Q: What chemical problem does this site pose?

A: The target, large ribosomal subunit protein uL18 from Verrucomicrobiota, offers hydrophobic side chains mixed with glycines and charged residues. A binder must cover the nonpolar surface without leaving buried polar groups unpaired. All the structures and outcomes here come from computation rather than measurement.

Q: The target's sequence is: MKLSKKKELSQKRRWRIRKKVNGTGDRPRVCVRFTNKNIHAQCIDDEKSHTLLGIATTHSDYKDILPNVGGAEKFGSAFGSKIKGAGVSSIVFDRAGRKYHGCVKAFADALRKEGLQF

The starting nanobody, the binder, is: QVKLQESGGGLVQPGGSLRLSCASSVPLSSFFHRGWYRQAPGKQRELVAGIFSSGGTDYADSVKGRFTISRDDAKNTVFLQMNSLTTEDTAVYYCNAVQLYGYDVDKYWGQGTQVTVSS

Backbone model:
Amino acid sequence: MKLSKKKELSQKRRWRIRKKVNGTGDRPRVCVRFTNKNIHAQCIDDEKSHTLLGIATTHSDYKDILPNVGGAEKFGSAFGSKIKGAGVSSIVFDRAGRKYHGCVKAFADALRKEGLQF
Amino acid sequence: QVKLQESGGGLVQPGGSLRLSCASSVPLSSFFHRGWYRQAPGKQRELVAGIFSSGGTDYADSVKGRFTISRDDAKNTVFLQMNSLTTEDTAVYYCNAVQLYGYDVDKYWGQGTQVTVSS
Repeated sequence: MKLSKKKELSQKRRWRIRKKVNGTGDRPRVCVRFTNKNIHAQCIDDEKSHTLLGIATTHSDYKDILPNVGGAEKFGSAFGSKIKGAGVSSIVFDRAGRKYHGCVKAFADALRKEGLQF
Repeated sequence: QVKLQESGGGLVQPGGSLRLSCASSVPLSSFFHRGWYRQAPGKQRELVAGIFSSGGTDYADSVKGRFTISRDDAKNTVFLQMNSLTTEDTAVYYCNAVQLYGYDVDKYWGQGTQVTVSS
């Protein structure tokens, strides 16, 4: 059963348009975060302040993917395929909040190999 | 249960036009993306045109300027107007719709409608 999508959405909250990166419903923002044990990624519509898709290595489908260069490639391929499957071909890749590193590059390269434009 | 039904396919001469329709059993607002894909014999299924819930549209390069995707929310129907058809447009055309739920992407497909462009 699927409830209304309104259960979490604030009615009167103001949101801030990010100065550096702004995603839309048809060209969403993709961000990735590497922790010591996990990888998290989101596909976000900033105009609606809404996460369209998420993926994380804490989920059973991805629990064997390690937060290293090889894992970043595998995780990026998985998320890229999911984004393409949703009909999205163009994204805005957000590197903010993380130093550029081989993992971030491997993730981004995997997204490009799946056919995403950015 | 979501059901998609295509109509409007058929045989047409080069340079002709066709209009495909895809009726949905549920409101179009429940979808993130709706679109048309096509599959020619021996080829992979490819996106032809799509329309997002935002209203944004996307087209394959091979159809830009000739095809137009549109919708009628009151009739729960998505359309593909195909003009200036060539034999390269011959394929089975499939209606597709997508719903998003957190980690899940639910995809729905129609049964397909044949478009044949031939003298």

Numbering runs sequentially along each chain, without an antibody scheme. Each design mutates the best binder so far, called the parent. In CDR3, Gly102 makes a backbone-to-backbone hydrogen bond with target Gly54. What does Gly102→Tyr do?

A: Predicted binding is stronger, and this becomes the parent. Tyr102 keeps that bond, lies against target Thr51 and Gly54, and hydrogen-bonds to target Gln42. Filling space beside the strand probably outweighs binder Tyr103 losing target Ala56.

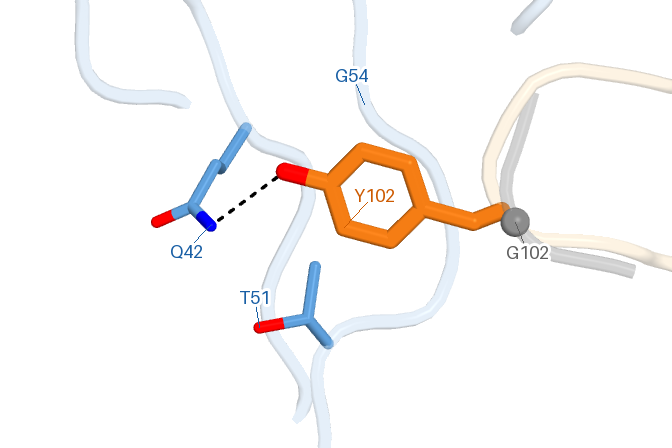
Gly102→Tyr beside target Gln42, Thr51 and Gly54, with old side chains gray, new ones orange and target residues blue. The close-ups each come from a single predicted structure, whose polar contacts are dashed; the text goes by what most predictions agree on, which may be fewer bonds.

Q: Phe32, in CDR1, rests against target Gly25, Leu52, Ala86 and Val88. What about Phe32→Thr with Tyr102→Phe?

A: The design ranks far lower, with no reliable pose. Threonine may be too small for that hydrophobic patch, but position 102 also loses its hydroxyl, so the blame cannot be divided.

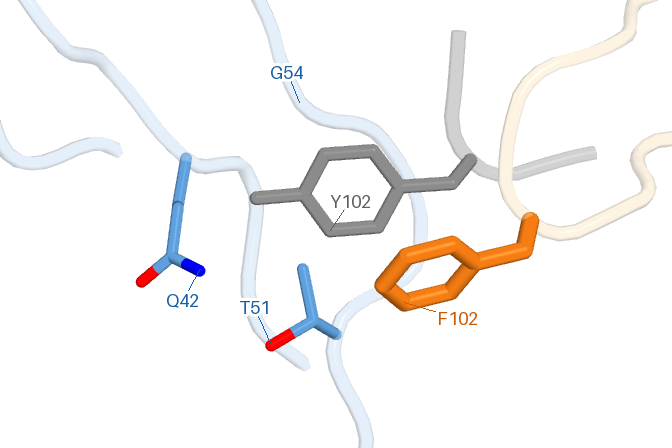
Tyr102→Phe overlaid on the parent's pose, near target Gln42, Thr51 and Gly54.

Q: Phe52, in CDR2, contacts target Asp26, Gly87 and Val88, while Val98, in CDR3, meets target Ala86. How do Phe52→Leu, Val98→Ile and Tyr102→Phe fare together?

A: By the model, binding is much less likely, and the placement is uncertain. All three remain hydrophobic, which suggests that shape or the lost hydroxyl matters.

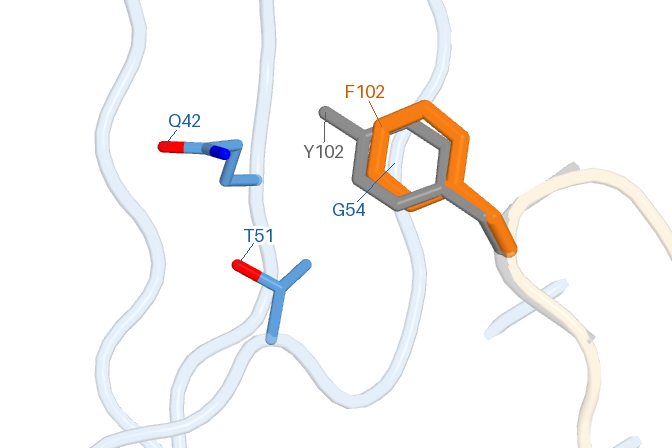
Tyr102→Phe with target Gln42, Thr51 and Gly54.

Q: Binder Gly56 only grazes target Asp26, as binder Asp104 does target Leu53 and Lys82. What if Phe52→Leu comes with Gly56→Asp and Asp104→Gly?

A: The combination is predicted to bind far worse, and no dependable pose emerges. Losing the ring or putting an acid near target Asp26 could each contribute.

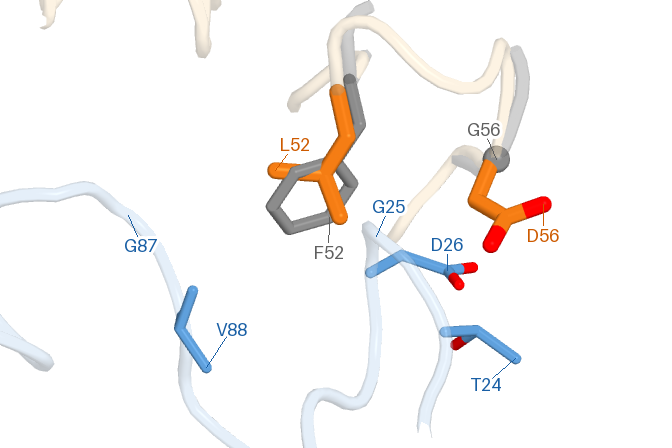
Phe52→Leu and Gly56→Asp overlaid on the parent's pose, near target Thr24, Gly25, Asp26, Gly87 and Val88.

Q: Leu100, in CDR3, lies against target Leu52 and Leu53. What comes of Phe32→Ser, Leu100→Phe and Tyr102→His?

A: They are predicted to destabilize the complex greatly, leaving its geometry unresolved. Three contact points change at once, though shrinking Phe32 is again a suspect.

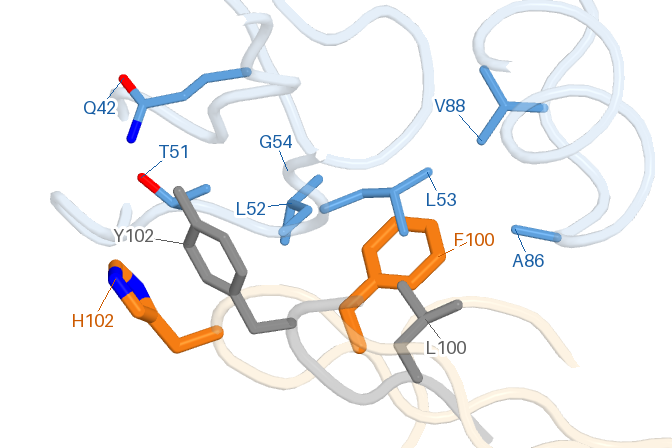
Leu100→Phe and Tyr102→His near target Gln42, Thr51, Leu52, Leu53, Gly54, Ala86 and Val88.

Q: Ser30, in CDR1, has no consistent contact with the target. Does Ser30→Arg matter?

A: The ranking hardly moves, and the parent stays. Arginine finds no lasting partner either.

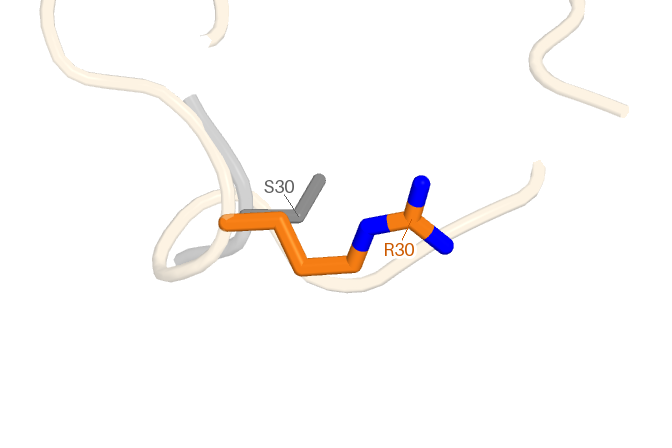
Ser30→Arg, with no target residue close enough to draw.

Q: Ser54, in CDR2, just brushes target Gly25 and Asp26. And Ser54→Asn?

A: This design is predicted to bind better and is carried forward. Asn54 settles against both residues and hydrogen-bonds to Asp26, probably because its amide reaches farther than serine's hydroxyl.

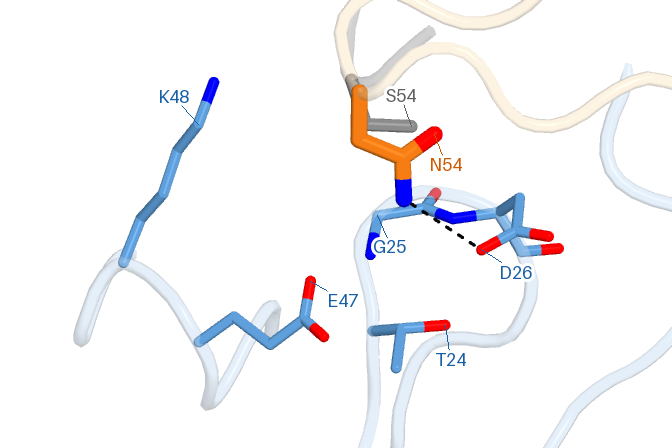
Ser54→Asn near target Thr24, Gly25, Asp26, Glu47 and Lys48.

Q: Binder Phe52 still covers target Asp26, Gly87 and Val88. What happens with Phe52→Arg?

A: Predicted binding is far weaker. Arg52 forms a salt bridge with Asp26 but leaves Gly87 and Val88. Binder Phe32 and Asn54 lose their packing against target Gly25 and Asp26, respectively, and binder Asp58 loses its hydrogen bond to target Ser89. A charge pair apparently cannot replace the ring's fit.

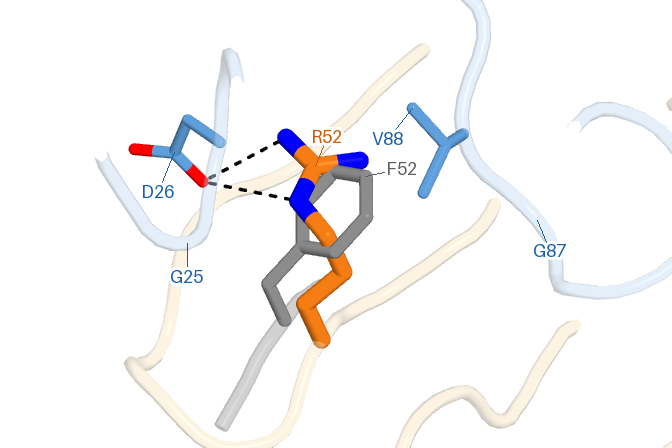
Phe52→Arg with target Gly25, Asp26, Gly87 and Val88.

Q: In CDR1, Phe32 occupies its hydrophobic patch and His33 touches target Gly87. What about Phe32→Tyr with His33→Arg?

A: The pair ranks higher and gives the new parent. Tyr32 keeps the ring's contacts and adds a hydrogen bond to target Gly25's backbone, while Arg33 still meets Gly87. Binder Lys107 gains a bond to target Gly85's backbone, and binder Asp58 loses its bond to target Ser89. The hydroxyl plausibly helps, but neither mutation is tested alone.

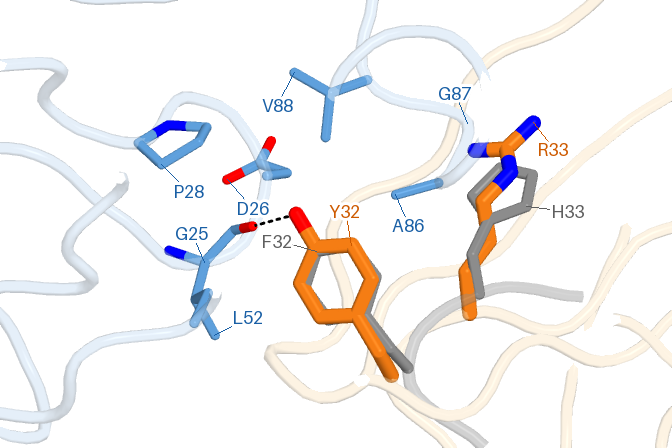
Phe32→Tyr and His33→Arg near target Gly25, Asp26, Pro28, Leu52, Ala86, Gly87 and Val88.

Q: Binder Leu100 sits against target Leu52 and Leu53. How does Leu100→Ile compare?

A: It is less likely to bind, by the model, and is dropped. Ile100 trades Leu52 for target Ala86, and binder Lys107 loses its new bond. Branching nearer the backbone seems to fit the leucine pair less well.

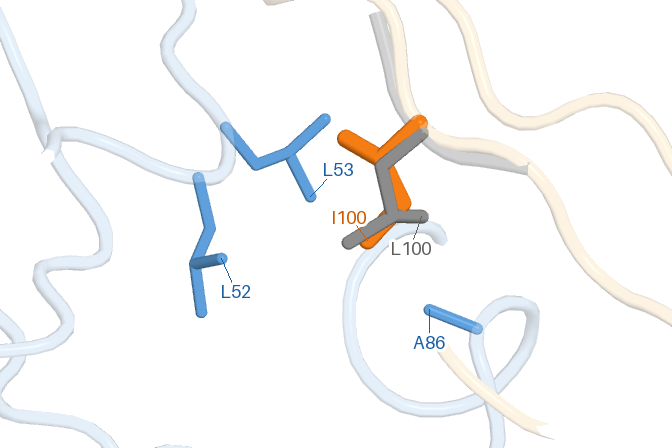
Leu100→Ile with target Leu52, Leu53 and Ala86.

Q: Tyr103, in CDR3, contacts target Gly54, Ile55 and His59, and its backbone hydrogen-bonds to target Lys82. What does Tyr103→Arg change?

A: Predicted binding is about the same, so tyrosine stays. Arg103 keeps the backbone bond and hydrogen-bonds to His59. That may offset losing Gly54 and Ile55, along with binder Tyr102's bond to target Gln42.

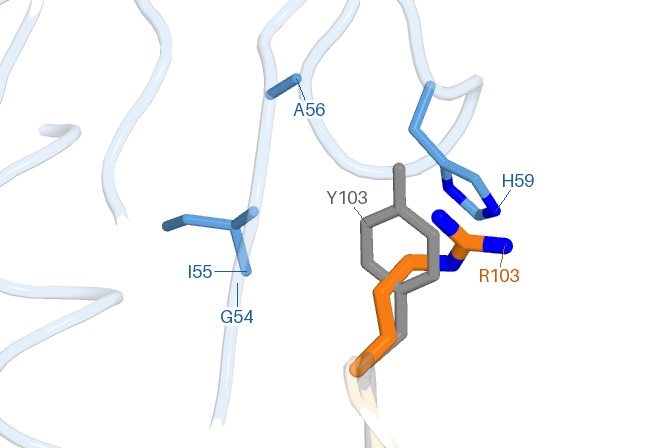
Tyr103→Arg beside target Gly54, Ile55, Ala56 and His59.

Q: Binder Val98 touches only target Ala86. What is the effect of Val98→Tyr?

A: It is predicted to destabilize the complex severely. Tyr98 adds contact with target Gly87, binder Arg33 bonds to that glycine's backbone, and binder Leu100 reaches Ala86, but binder Val105 loses target Leu53. The contacts hardly explain so large a drop; the ring may crowd its neighbors.

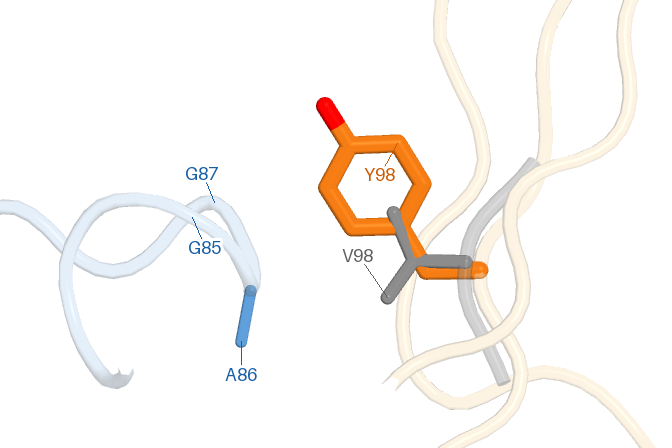
Val98→Tyr near target Gly85, Ala86 and Gly87.

Q: Asp58, in CDR2, now only skims target Gly87. What about Asp58→Asn?

A: It ranks level with the parent and is not kept. Asn58 hydrogen-bonds to target Ser89 and Gly87's backbone, which binder Arg33 now bonds to as well. Binder Lys107 loses its bond to target Gly85, perhaps cancelling the gain.

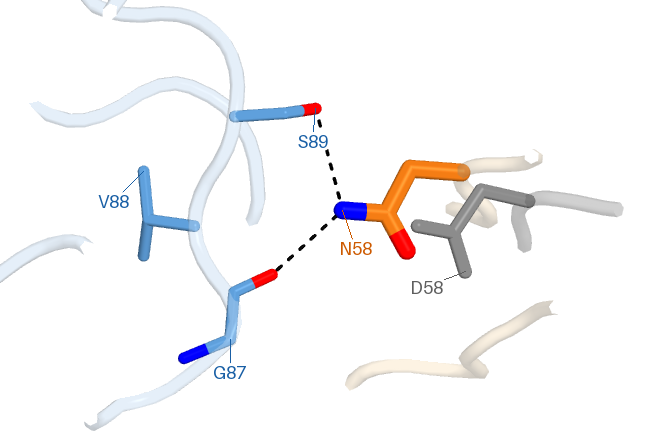
Asp58→Asn with target Gly87, Val88 and Ser89.

Q: Leu28, in CDR1, and Gln99, in CDR3, make no lasting target contacts. What if Leu28→Asn and Gln99→Arg accompany Asp58→Asn?

A: The model finds this design more likely to bind, and it becomes the parent. Binder Asn58 and Arg33 form the same bonds as before, while binder Phe52 loses target Gly87 and binder Lys107 slips from target Gly85. Since Asp58→Asn alone makes no clear difference, the other mutations presumably contribute. Neither steadily touches the target, so contacts do not explain how.

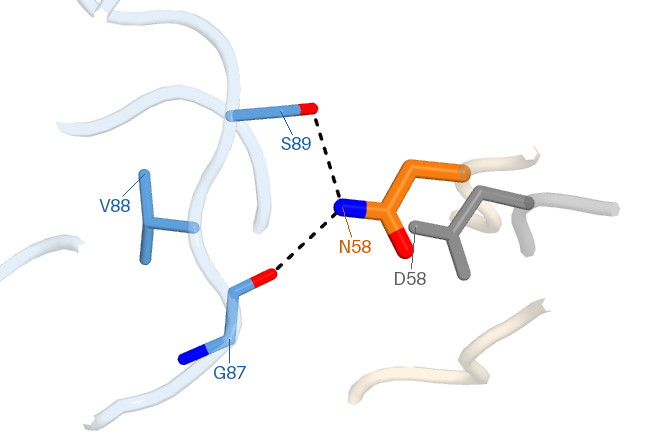
Asp58→Asn beside target Gly87, Val88 and Ser89.

Q: Binder Tyr103 now rests on target Gly54 and His59, still bonding to target Lys82. How does Tyr103→His do?

A: Predicted binding is essentially unchanged, and the parent stands. His103 retains His59 and the Lys82 bond, and swaps packing against Gly54 for a hydrogen bond to its backbone, apparently an even trade.

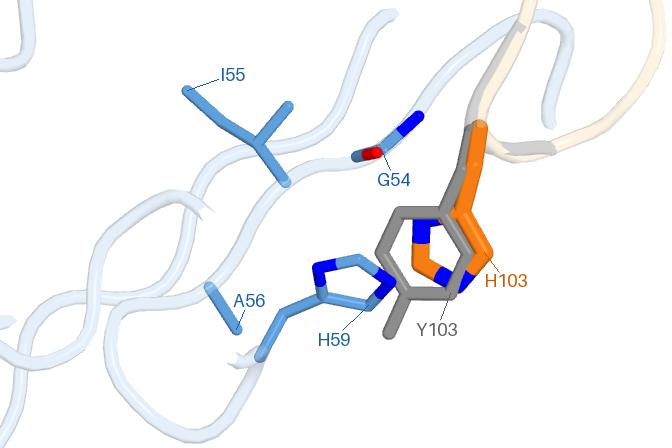
Tyr103→His near target Gly54, Ile55, Ala56 and His59.

Q: Binder Tyr102 and Tyr103 hold those earlier contacts, and Val105, also in CDR3, meets target Leu53, Lys82 and Ala86. What about Tyr102→Phe, Tyr103→Leu and Val105→Thr?

A: The design is predicted to bind worse. Both backbone bonds survive, and Phe102 gains target Leu53 but cannot bond to target Gln42. Leu103 loses target Gly54, and Thr105 keeps only a faint touch on Leu53. Polar threonine in a hydrophobic spot is a plausible cause, though it is not isolated.

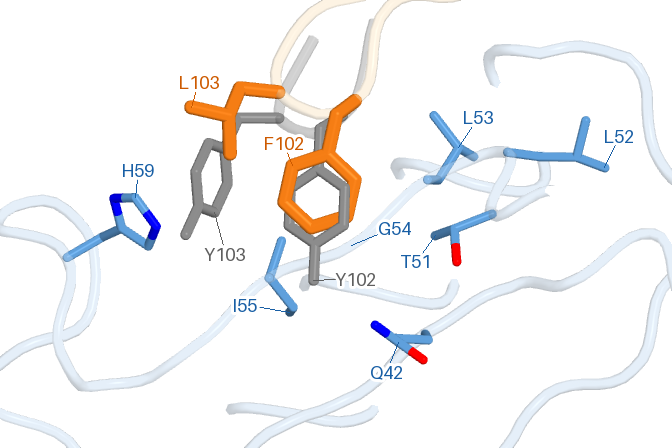
Tyr102→Phe and Tyr103→Leu near target Gln42, Thr51, Leu52, Leu53, Gly54, Ile55 and His59.

Q: In CDR3, Tyr101 lightly brushes target Leu52 and Leu53, and Asp104 brushes target Leu53 and Lys82. What follows from Tyr101→Phe with Asp104→Asn?

A: The ranking holds steady, so neither is adopted. Both remain peripheral, with Asn104 drifting from Lys82, which suggests the hydroxyl and charge add little.

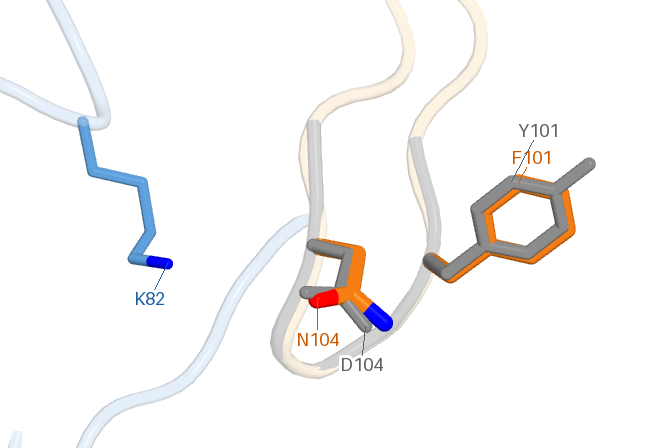
Tyr101→Phe and Asp104→Asn with target Lys82.

Q: With binder Tyr103 against target Gly54 and His59, what does Tyr103→Phe do?

A: It is predicted to bind about equally well, and tyrosine remains. Phe103 keeps those contacts and the backbone bond, and adds target Ile55. The hydroxyl appears dispensable.

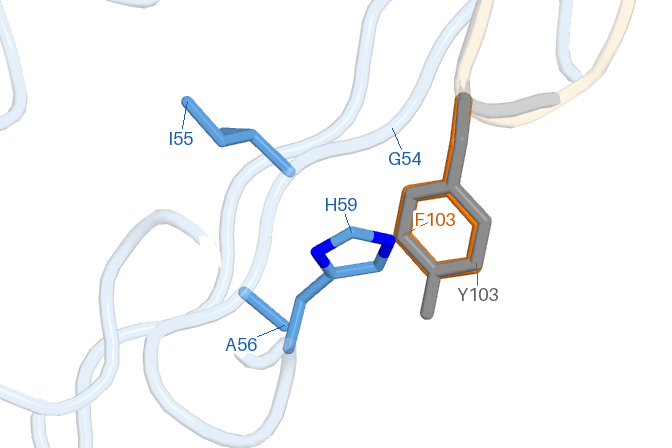
Tyr103→Phe beside target Gly54, Ile55, Ala56 and His59.

Q: Lys107, in CDR3, is now only just in reach of target Gly85. And Lys107→Gln?

A: By the model, binding is about as likely, and the parent is retained. Gln107 hydrogen-bonds to Gly85's backbone, but a bond at the rim may merely replace one with water.

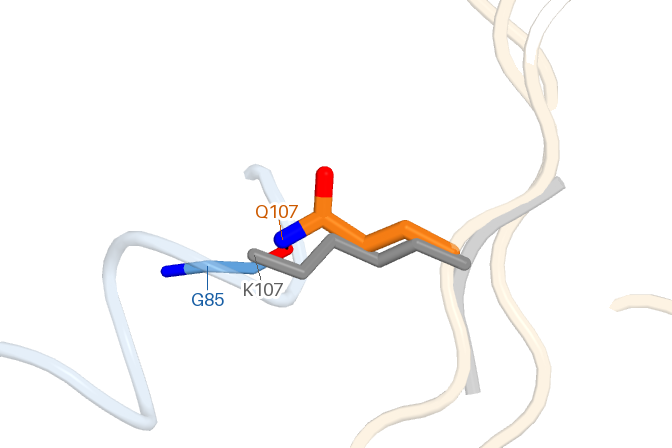
Lys107→Gln with target Gly85.

Q: Which design comes out best overall?

A: The one carrying Leu28→Asn, Phe32→Tyr, His33→Arg, Ser54→Asn, Asp58→Asn, Gln99→Arg and Gly102→Tyr. It ranks far above the start, with a confidently predicted interface.

Its sequence is: QVKLQESGGGLVQPGGSLRLSCASSVPNSSFYRRGWYRQAPGKQRELVAGIFSNGGTNYADSVKGRFTISRDDAKNTVFLQMNSLTTEDTAVYYCNAVRLYYYDVDKYWGQGTQVTVSS

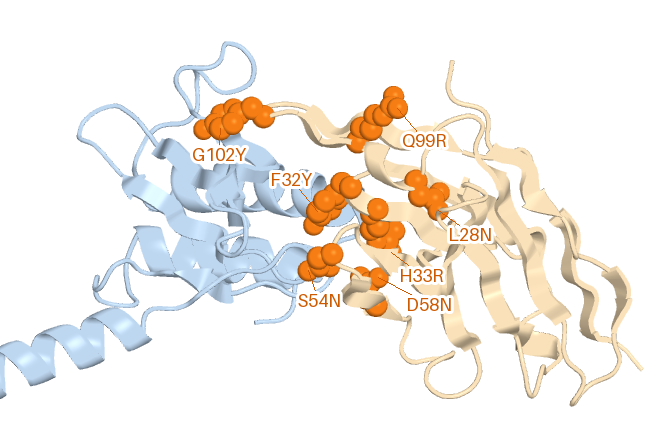
The final complex, with the target pale blue, the binder pale orange and side chains that differ from the start as orange spheres.

Q: What does this target want from a binder?

A: The predictions favor a closely fitted hydrophobic center: aromatic rings at binder positions 32 and 52 around target Val88, Leu100 against target Leu52 and Leu53, and compact valines at 98 and 105 against target Ala86.

Around it, they favor side chains that both pack and hydrogen-bond, notably binder Tyr102 at target Gln42 and Gly54, and binder Asn54 at target Asp26. Binder Tyr32, Arg33 and Asn58 bond to target backbone, though their gains come only in combinations. Binder position 103 keeps its backbone bond to target Lys82 and accepts tyrosine, phenylalanine, histidine or arginine.

The predictions argue against arginine at binder position 52, tyrosine at 98 and isoleucine at 100, and less certainly against small polar residues at 32 or 105. An extra hydrogen bond or salt bridge is not expected to repay disturbed packing.